The target is an SRPBCC domain-containing protein from Priestia, or possibly one domain of it.

Target sequence: MLAAVEKKEDGYIATYNRSLNHSVEKAWDTITKKDKLQKWMSNLEVVDLRKGGTIKFNMNDGTGNSFDISILDFEEQSYLQYEWGEGWVQFELSPKDDGCLLVLKEYIPRL

Starting minibinder sequence: MSEEFRRIMEEIENAEDQEEAARRIYETYGEEFFSSVPSDFSPEEKMEFQLFMMLLLLLYALSN

Structure prediction before any mutation:
């Protein structure tokens, strides 16, 4: 299924969804836990998992430098939205059959 | 490049074992292919590319 792109305010939102053969819990851990994130987005570490919380972006360039990404919205094992570039990205999870449905969204404030 | 990217997207979308397909694609193309967006992509194509890259990487992580 191709991504759907919609106009919203000053920008665009792209939405993609996919059924996963994994529980909500496993998918959520993969998106949020440090040891899981290191396998696919090694720069990220969730420091404070809550609305208004913090994800640390580690430069991983040998300097130890990092910067903070704000968590814009959050609901345990349901969705996580955080800053990404000039917009944001959002992961939504819900139970489906023996696995879960992932809805992945990205907002870009300008085209 | 755009045609190759769309073929990769369709391969994952149509796969019976989406995690195996993601692993094979990631191992075939490597990080260099996925670390840059072709400069001639439209804004919508760039959004699709970014979302699909996140999906591909997530599927790869889930397969481990």
């Amino acid at each position: 299924m191709l991504a759907a792109v919609e106009k919203k305010e000053d920008g665009y939102i792209a939405t993609y969804n996919r059924s996963l053969n994994h529980s909500v819990e496993k998918a959520w851990d993969t998106i949020t836990k440090k040891d899981k994130l290191q396998k696919w987005m090694s720069n990220l570490e969730v420091v404070d998992l809550r609305k208004g919380g913090t994800i640390k972006f580690n430069m991983n360039d040998g300097t130890g430098n990092s910067f903070d990404i704000s968590i814009l919205d959050f609901e345990e094992q349901s969705y996580l939205q955080y800053e990404w570039g000039e917009g944001w990205v959002q992961f939504e999870l819900s139970p489906k059959d023996d696995g879960c449905l992932l809805v992945l969204k990205e907002y870009i404030p300008r085209l | 490049m755009s045609e190759e990217f769309r073929r990769i997207m369709e391969e994952i979308e149509n796969a019976e074992d989406q995690e195996e397909a993601a692993r094979r694609i990631y191992e075939t193309y490597g990080e260099e292919f996925f670390s840059s967006v072709p400069s001639d992509f439209s804004p919508e194509e760039k959004m699709e590319f970014q979302l699909f890259m996140m999906l591909l990487l997530l599927l790869y992580a889930l397969s481990n």

Every structure and binding outcome here came from prediction, and none was measured.

## Variant 1: L55I

We began with L55I, in the binder's third helix, where leucine rested against target Y16 and R18. The predicted verdict was neutral, so the starting design stayed.

Isoleucine kept target Y16 and traded R18 for L102 and L104. One hydrophobic side chain apparently served about as well as another of the same size.

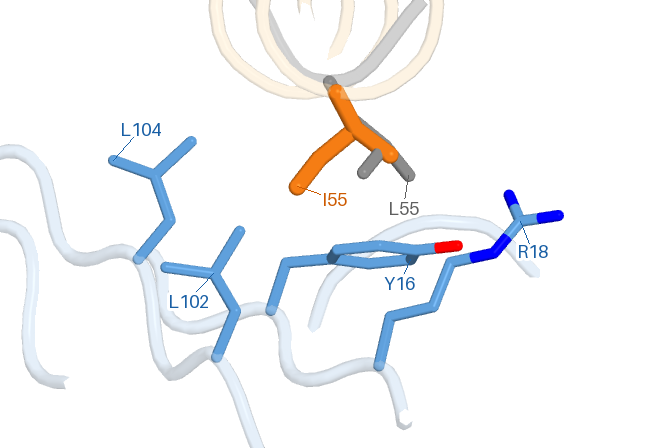
L55I beside target Y16, R18, L102 and L104, with the old side chain gray, the new one orange and the target's residues blue. These views use one predicted model apiece and draw its polar contacts as dashes; some don't hold up in repeat predictions, and the text doesn't count them.

## Variant 2: M47A+L51A

Next came M47A+L51A, a turn apart on that helix. The methionine had touched target Y12, I13, A14 and I108, and the leucine had touched A14, L104, K105 and E106. As a result of the pair, predicted affinity increased, and both replacements were carried forward.

Binder A47 retained target Y12 and I108, while A51 met Y16. Further along, binder M54 gained the target's W40 and W84. Removing bulk may have let the helix settle more comfortably, though this variant alone could not tell us which alanine mattered.

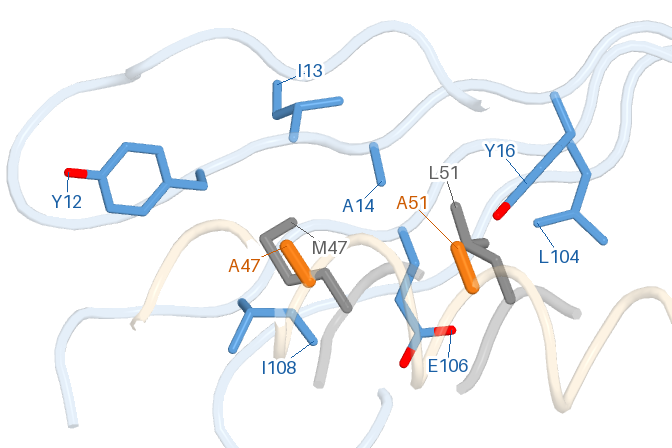
M47A+L51A with target Y12, I13, A14, Y16, L104, E106 and I108.

## Variant 3: Q18N+L58G

In the best design so far, Q18 on the second helix hydrogen-bonded to target R18, and L58 on the third nestled among target T30, I31, W40 and F91. With Q18N+L58G, the binder was expected to bind far less strongly.

No reliable bound arrangement emerged. Glycine would empty a hydrophobic pocket and loosen the helix, and the shorter asparagine might miss the arginine. Either could have contributed.

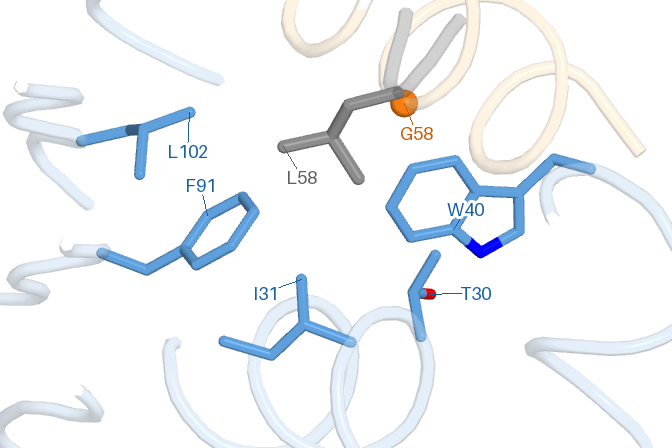
The L58G replacement with target T30, I31, W40, F91 and L102.

## Variant 4: A47I

Then we had A47I, where the binder's alanine lay against target Y12 and I108. This variant brought neither gain nor loss in predicted binding, and alanine stayed.

Isoleucine kept those neighbors and added target V5, A14, E106 and Y107. So there seemed to be room for a larger nonpolar group here, but touching more of the target did not in itself make a better design.

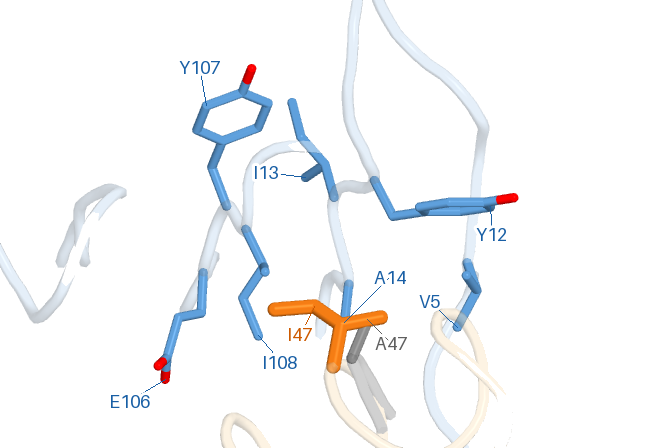
A47I with target V5, Y12, A14, E106, Y107 and I108.

## Variant 5: A47K+L59N

A47K+L59N changed that same alanine, still beside target Y12 and I108, along with a third-helix leucine that only grazed target L20. The computed verdict was a loss.

The binder shifted on the target. Its lysine lay against target W84 and I108 and hydrogen-bonded to the W84 backbone, while N59 still just brushed L20. Binder E19 lost its hydrogen bond to target H22. The new polar groups may have favored a poorer placement, but their effects could not be separated.

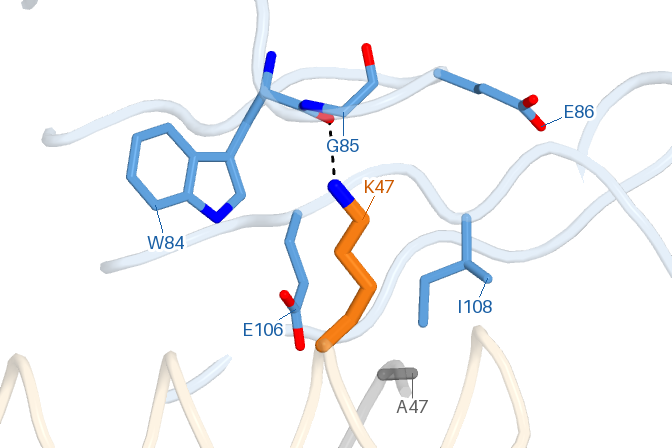
A47K with target W84, G85, E86, E106 and I108, the old binder overlaid on the new pose.

## Variant 6: L55R

L55R brought us back to the binder leucine lying on target Y16 and R18. With this replacement, modelled affinity decreased.

The arginine still touched target Y16, but it placed a positive charge close to the target's own R18. Binder E48 also lost its backbone hydrogen bond to Y16. Repulsion was a likely cause, which would explain why uncharged isoleucine had been tolerated here.

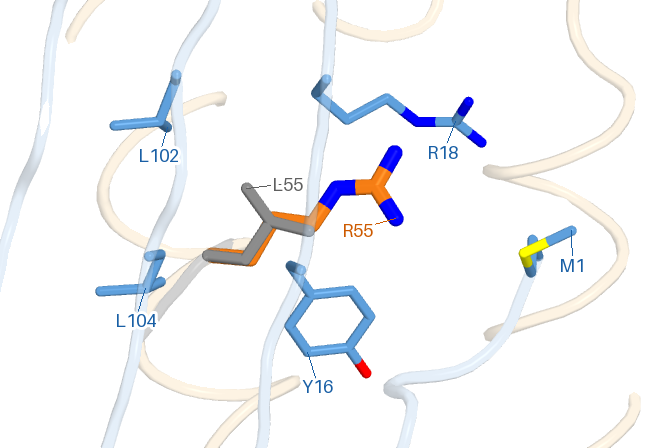
L55R with target M1, Y16, R18, L102 and L104.

## Variant 7: A61K

Near the end of the third helix, A61 sat against target W40. Edited by A61K, the binder was predicted to hold the target far more weakly.

The complex could not be modelled with confidence, so there were no new contacts to read. Alanine lets a helix lie close to a tryptophan ring, and a long, charged lysine probably did not fit that space.

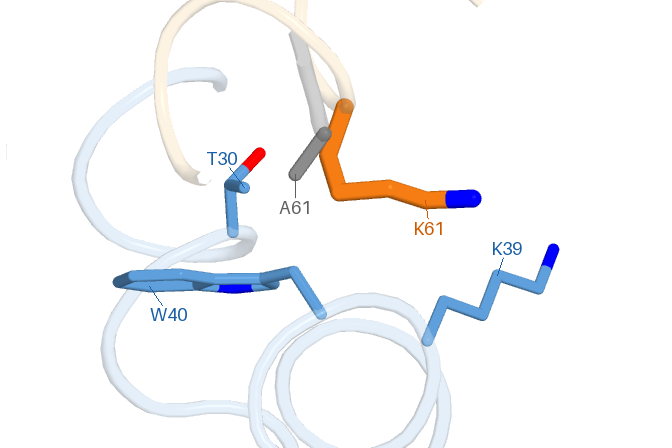
A61K with target T30, K39 and W40.

## Variant 8: L59E

L59E replaced the binder leucine that skimmed target L20, this time on its own. The variant was dropped, with weaker predicted binding.

Glutamate formed a salt bridge with target R18 and leaned on L20. However, binder E19 came away from target H22, and binder E48 lost its backbone hydrogen bond to target Y16. An attractive charge pair apparently did not make up for what was disturbed elsewhere.

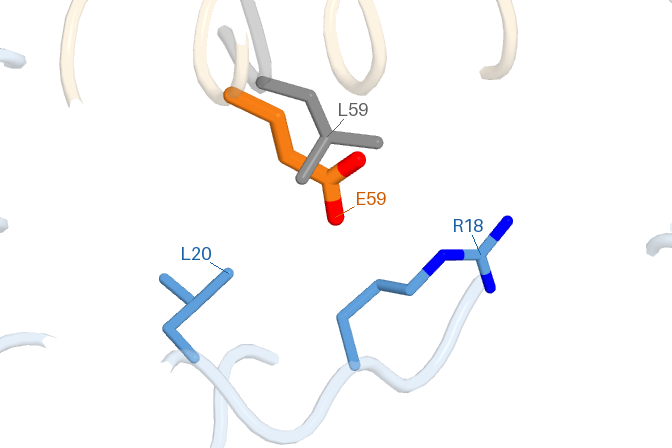
L59E with target R18 and L20.

## Variant 9: M9L

Over on the first helix we had M9L, at a methionine that made only glancing contact with target Y16. The prediction was a gain, and leucine joined the two alanines in the best design so far.

Binder L9 packed against target L2. Meanwhile, binder Q18 hydrogen-bonded to the backbone of target S19, and binder P43 and E48 met target L111 and M1, respectively. Leucine is less flexible than methionine and may have steadied the binder against the target's N-terminal end.

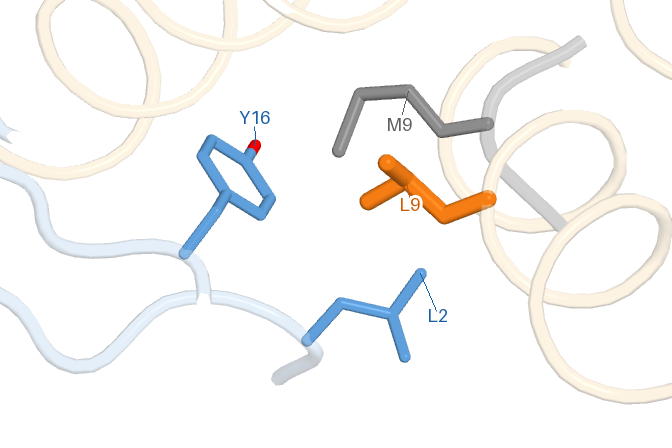
M9L with target L2 and Y16.

## Variant 10: E48V+L57V

E48V+L57V put two valines into the third helix. E48 had touched target M1 and A3, hydrogen-bonded to the backbone of L2 and A3, and made a backbone hydrogen bond with Y16. L57 had rested on target W40. Following these replacements, predicted affinity fell sharply.

Binder V48 retained only its packing with target A3, while V57 still reached W40. The missing hydrogen bonds were a plausible cost, as was valine's poor fit to helices, but neither replacement could be singled out.

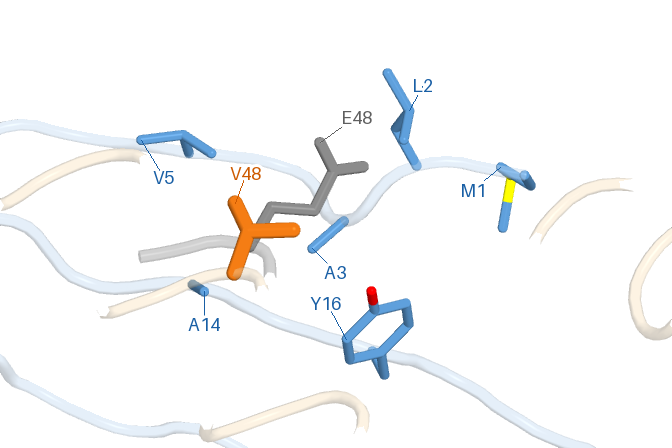
E48V with target M1, L2, A3, V5, A14 and Y16.

## Variant 11: L62N

Toward the binder's C-terminus, L62 fitted among target L20, H22 and T30. Given L62N, the binder was expected to bind less strongly.

Asparagine touched and hydrogen-bonded to target T30, and there was a backbone hydrogen bond with target K26, but the packing against L20 and H22 was gone. Polar contacts seemed a poor substitute for leucine's hydrophobic bulk.

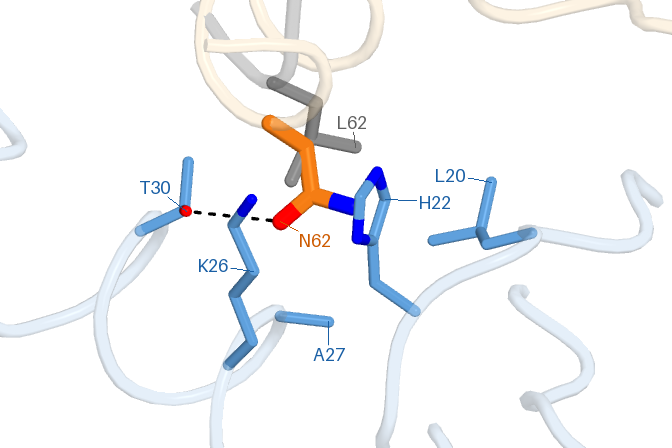
L62N with target L20, H22, K26, A27 and T30.

## Variant 12: E13V

E13V changed a first-helix glutamate that touched target L2 and formed a salt bridge with target R18. This variant was set aside, as its predicted binding was weaker.

Valine kept the contact with target L2 but could not pair with the arginine. Binder L9 also slipped off L2, and binder E19 stopped packing against target H22. The glutamate's charge had probably helped position this side of the binder.

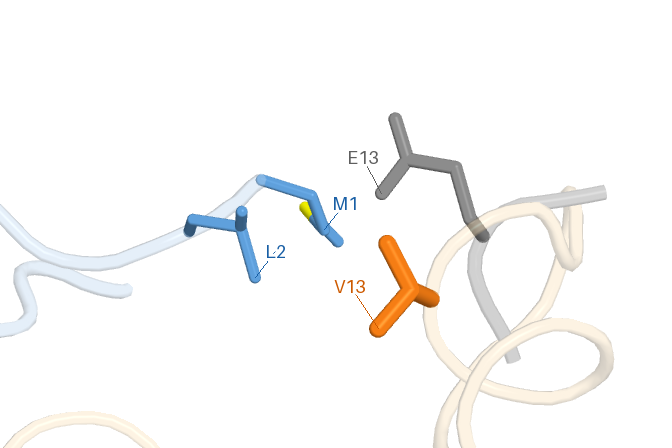
E13V with target M1 and L2, the old binder overlaid on the new pose.

## Variant 13: L62S

With L62S we revisited the binder leucine among target L20, H22 and T30. The computed verdict was a large loss.

This time the prediction found no dependable placement for the binder. Serine is polar like asparagine but smaller still, and it presumably left even more of this patch uncovered. Together, the two results suggested that the leucine was an anchor.

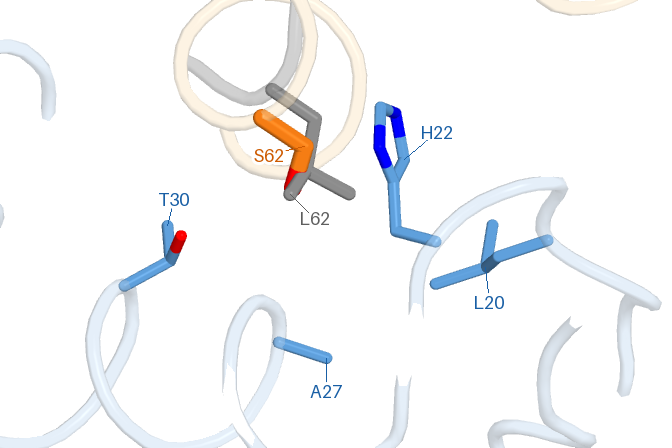
L62S with target L20, H22, A27 and T30.

## Variant 14: Q50T+Y60E

Q50T+Y60E altered two third-helix residues. The glutamine had hydrogen-bonded to target E106 and touched I108, while the tyrosine had scarcely reached target K39. As a result of the pair, modelled affinity dropped steeply.

Threonine kept target I108 but lost the hydrogen bond, and binder E60 found no lasting partner, despite the nearby lysine. Binder K46 and E48 also lost contacts at the target's two ends. The shorter reach at 50 may have mattered, but so may the loss of the aromatic ring at 60.

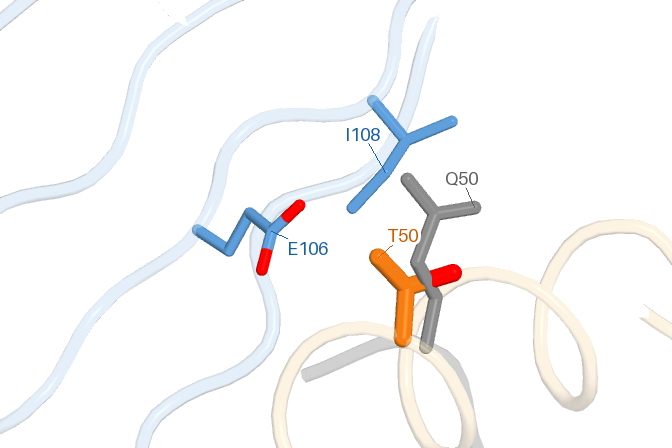
Q50T with target E106 and I108.

## Variant 15: E48P+L58I

Next was E48P+L58I. Binder E48 had engaged target M1, L2, A3 and Y16, and binder L58 had been surrounded by target T30, I31, W40, F91 and L102. So edited, the binder was predicted to bind much less strongly.

Proline touched target V5 and A14 and kept the backbone hydrogen bond with Y16, but lost the bonds to L2 and A3. Isoleucine no longer reached target T30 or I31. Proline strains a helix, and isoleucine's different branching may have filled the pocket less well, so both were suspects.

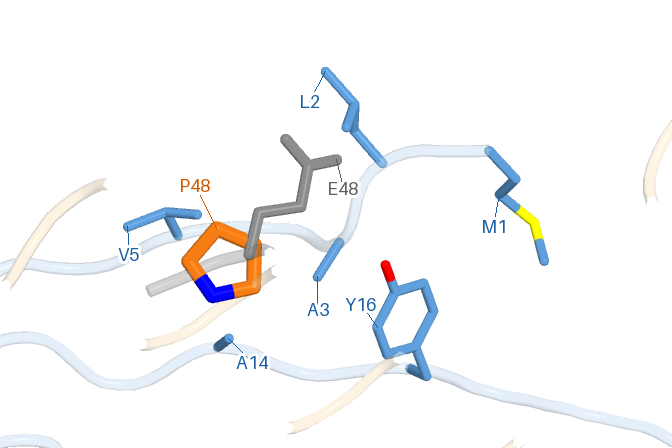
E48P with target M1, L2, A3, V5, A14 and Y16.

## Variant 16: A51L

A51L restored the binder's original leucine where alanine now lay against target Y16. The variant was discarded, with far weaker predicted binding.

Leucine touched target A14, T15, Y16, L104 and K105, yet binder P43 and K46 lost target L111, and binder E48 lost its hydrogen bond to the backbone of target A3. The extra bulk probably propped the helix away from the target's strands. Since a larger residue at 47 had been neutral, this pointed to L51A as the likelier source of the earlier paired gain.

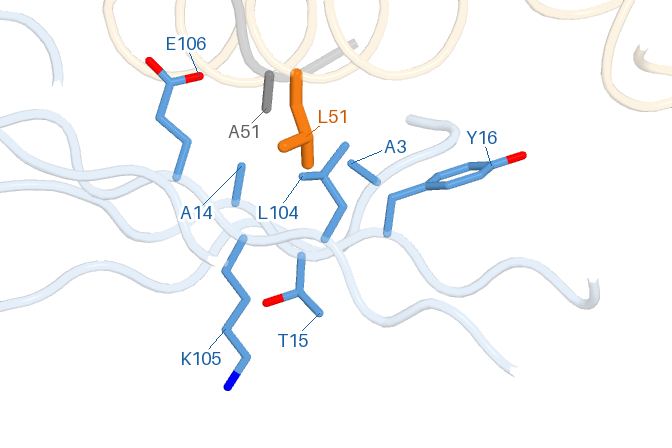
A51L with target A3, A14, T15, Y16, L104, K105 and E106.

## Variant 17: E44F

Near the start of the third helix, E44F replaced a glutamate lying against target V5 and Y12. The predicted verdict was a heavy loss.

Phenylalanine touched the same residues, while binder Q18, K46 and E48 lost contacts with target S19, L111 and M1, respectively. The ring may have nudged the binder out of position, but the local contacts did not explain so large a change.

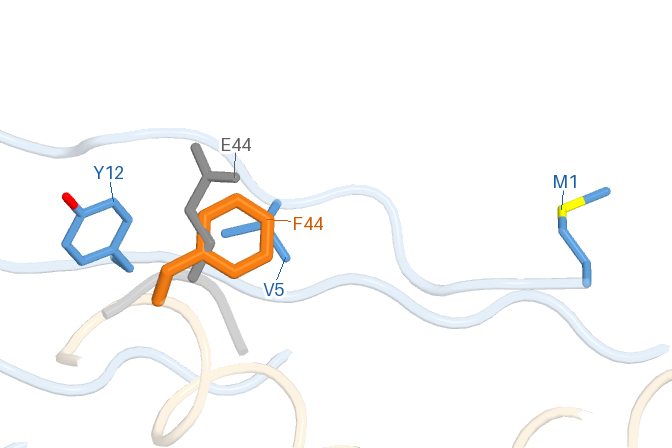
E44F with target M1, V5 and Y12.

## Variant 18: N64Q

N64Q lengthened the binder's C-terminal residue, which lay beyond the helix and only brushed target K39. With this replacement, predicted affinity increased, and glutamine was kept.

It made no persistent contact with the target. Elsewhere, binder Q18 gained a hydrogen bond to target R18, while binder E48 lost its bonds to the backbone of target L2 and A3. The contacts offered no clear reason for the improvement.

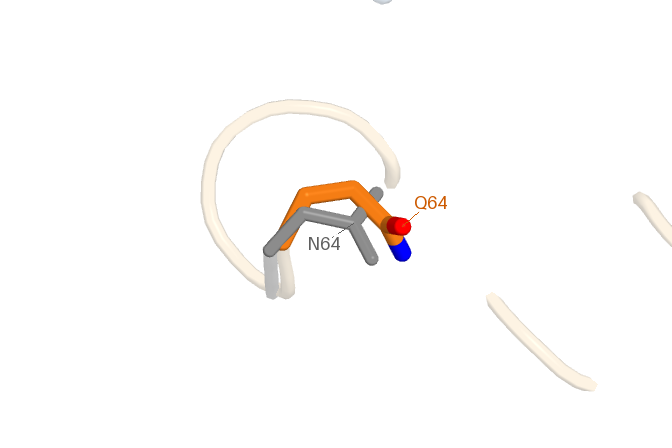
N64Q, with no target residue close enough to be drawn.

## What the predictions favored

The best design overall carried M9L+M47A+L51A+N64Q. Its interface was modelled with confidence, and its predicted binding was far better than that of the starting design.

Final sequence: MSEEFRRILEEIENAEDQEEAARRIYETYGEEFFSSVPSDFSPEEKAEFQAFMMLLLLLYALSQ

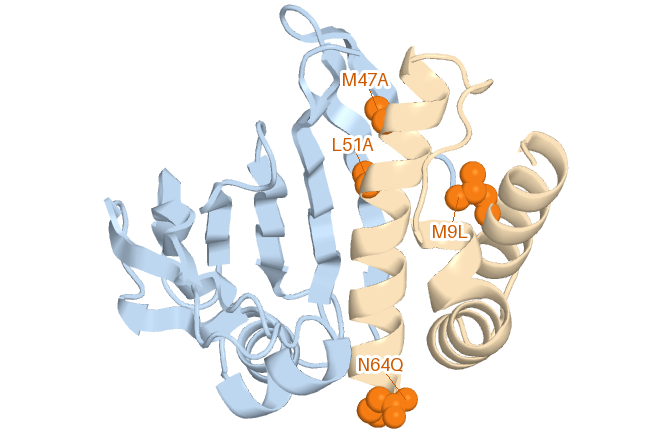
The final complex, with the target pale blue, the binder pale orange and the side chains that differ from the start as orange spheres.

The predictions favored a helix with a hydrophobic face and carefully placed bulk. Binder M54, L57 and L58 gathered around target W40, with M54 and L58 also reaching F91. Leucine suited binder position 62, against target L20, H22 and T30, and alanine suited 51 and 61, against target Y16 and W40. Position 55 accepted leucine or isoleucine, position 47 accepted alanine or isoleucine, and leucine was preferred to methionine at 9.

Around that core, the models favored glutamate at binder position 13, paired with target R18, and at 44, beside target V5 and Y12. Binder Q18 and E19 supplied hydrogen bonds to target R18, S19 and H22. Keeping binder E48, Q50 and L58 also looked prudent, though they were only ever replaced in pairs.

The things to avoid, on these predictions, were leucine's bulk at binder position 51, lysine at 61, small polar residues at 62, an aromatic ring at 44 and a positive charge at 55 beside target R18. Even a new salt bridge, as at 59, was not favored when contacts elsewhere gave way.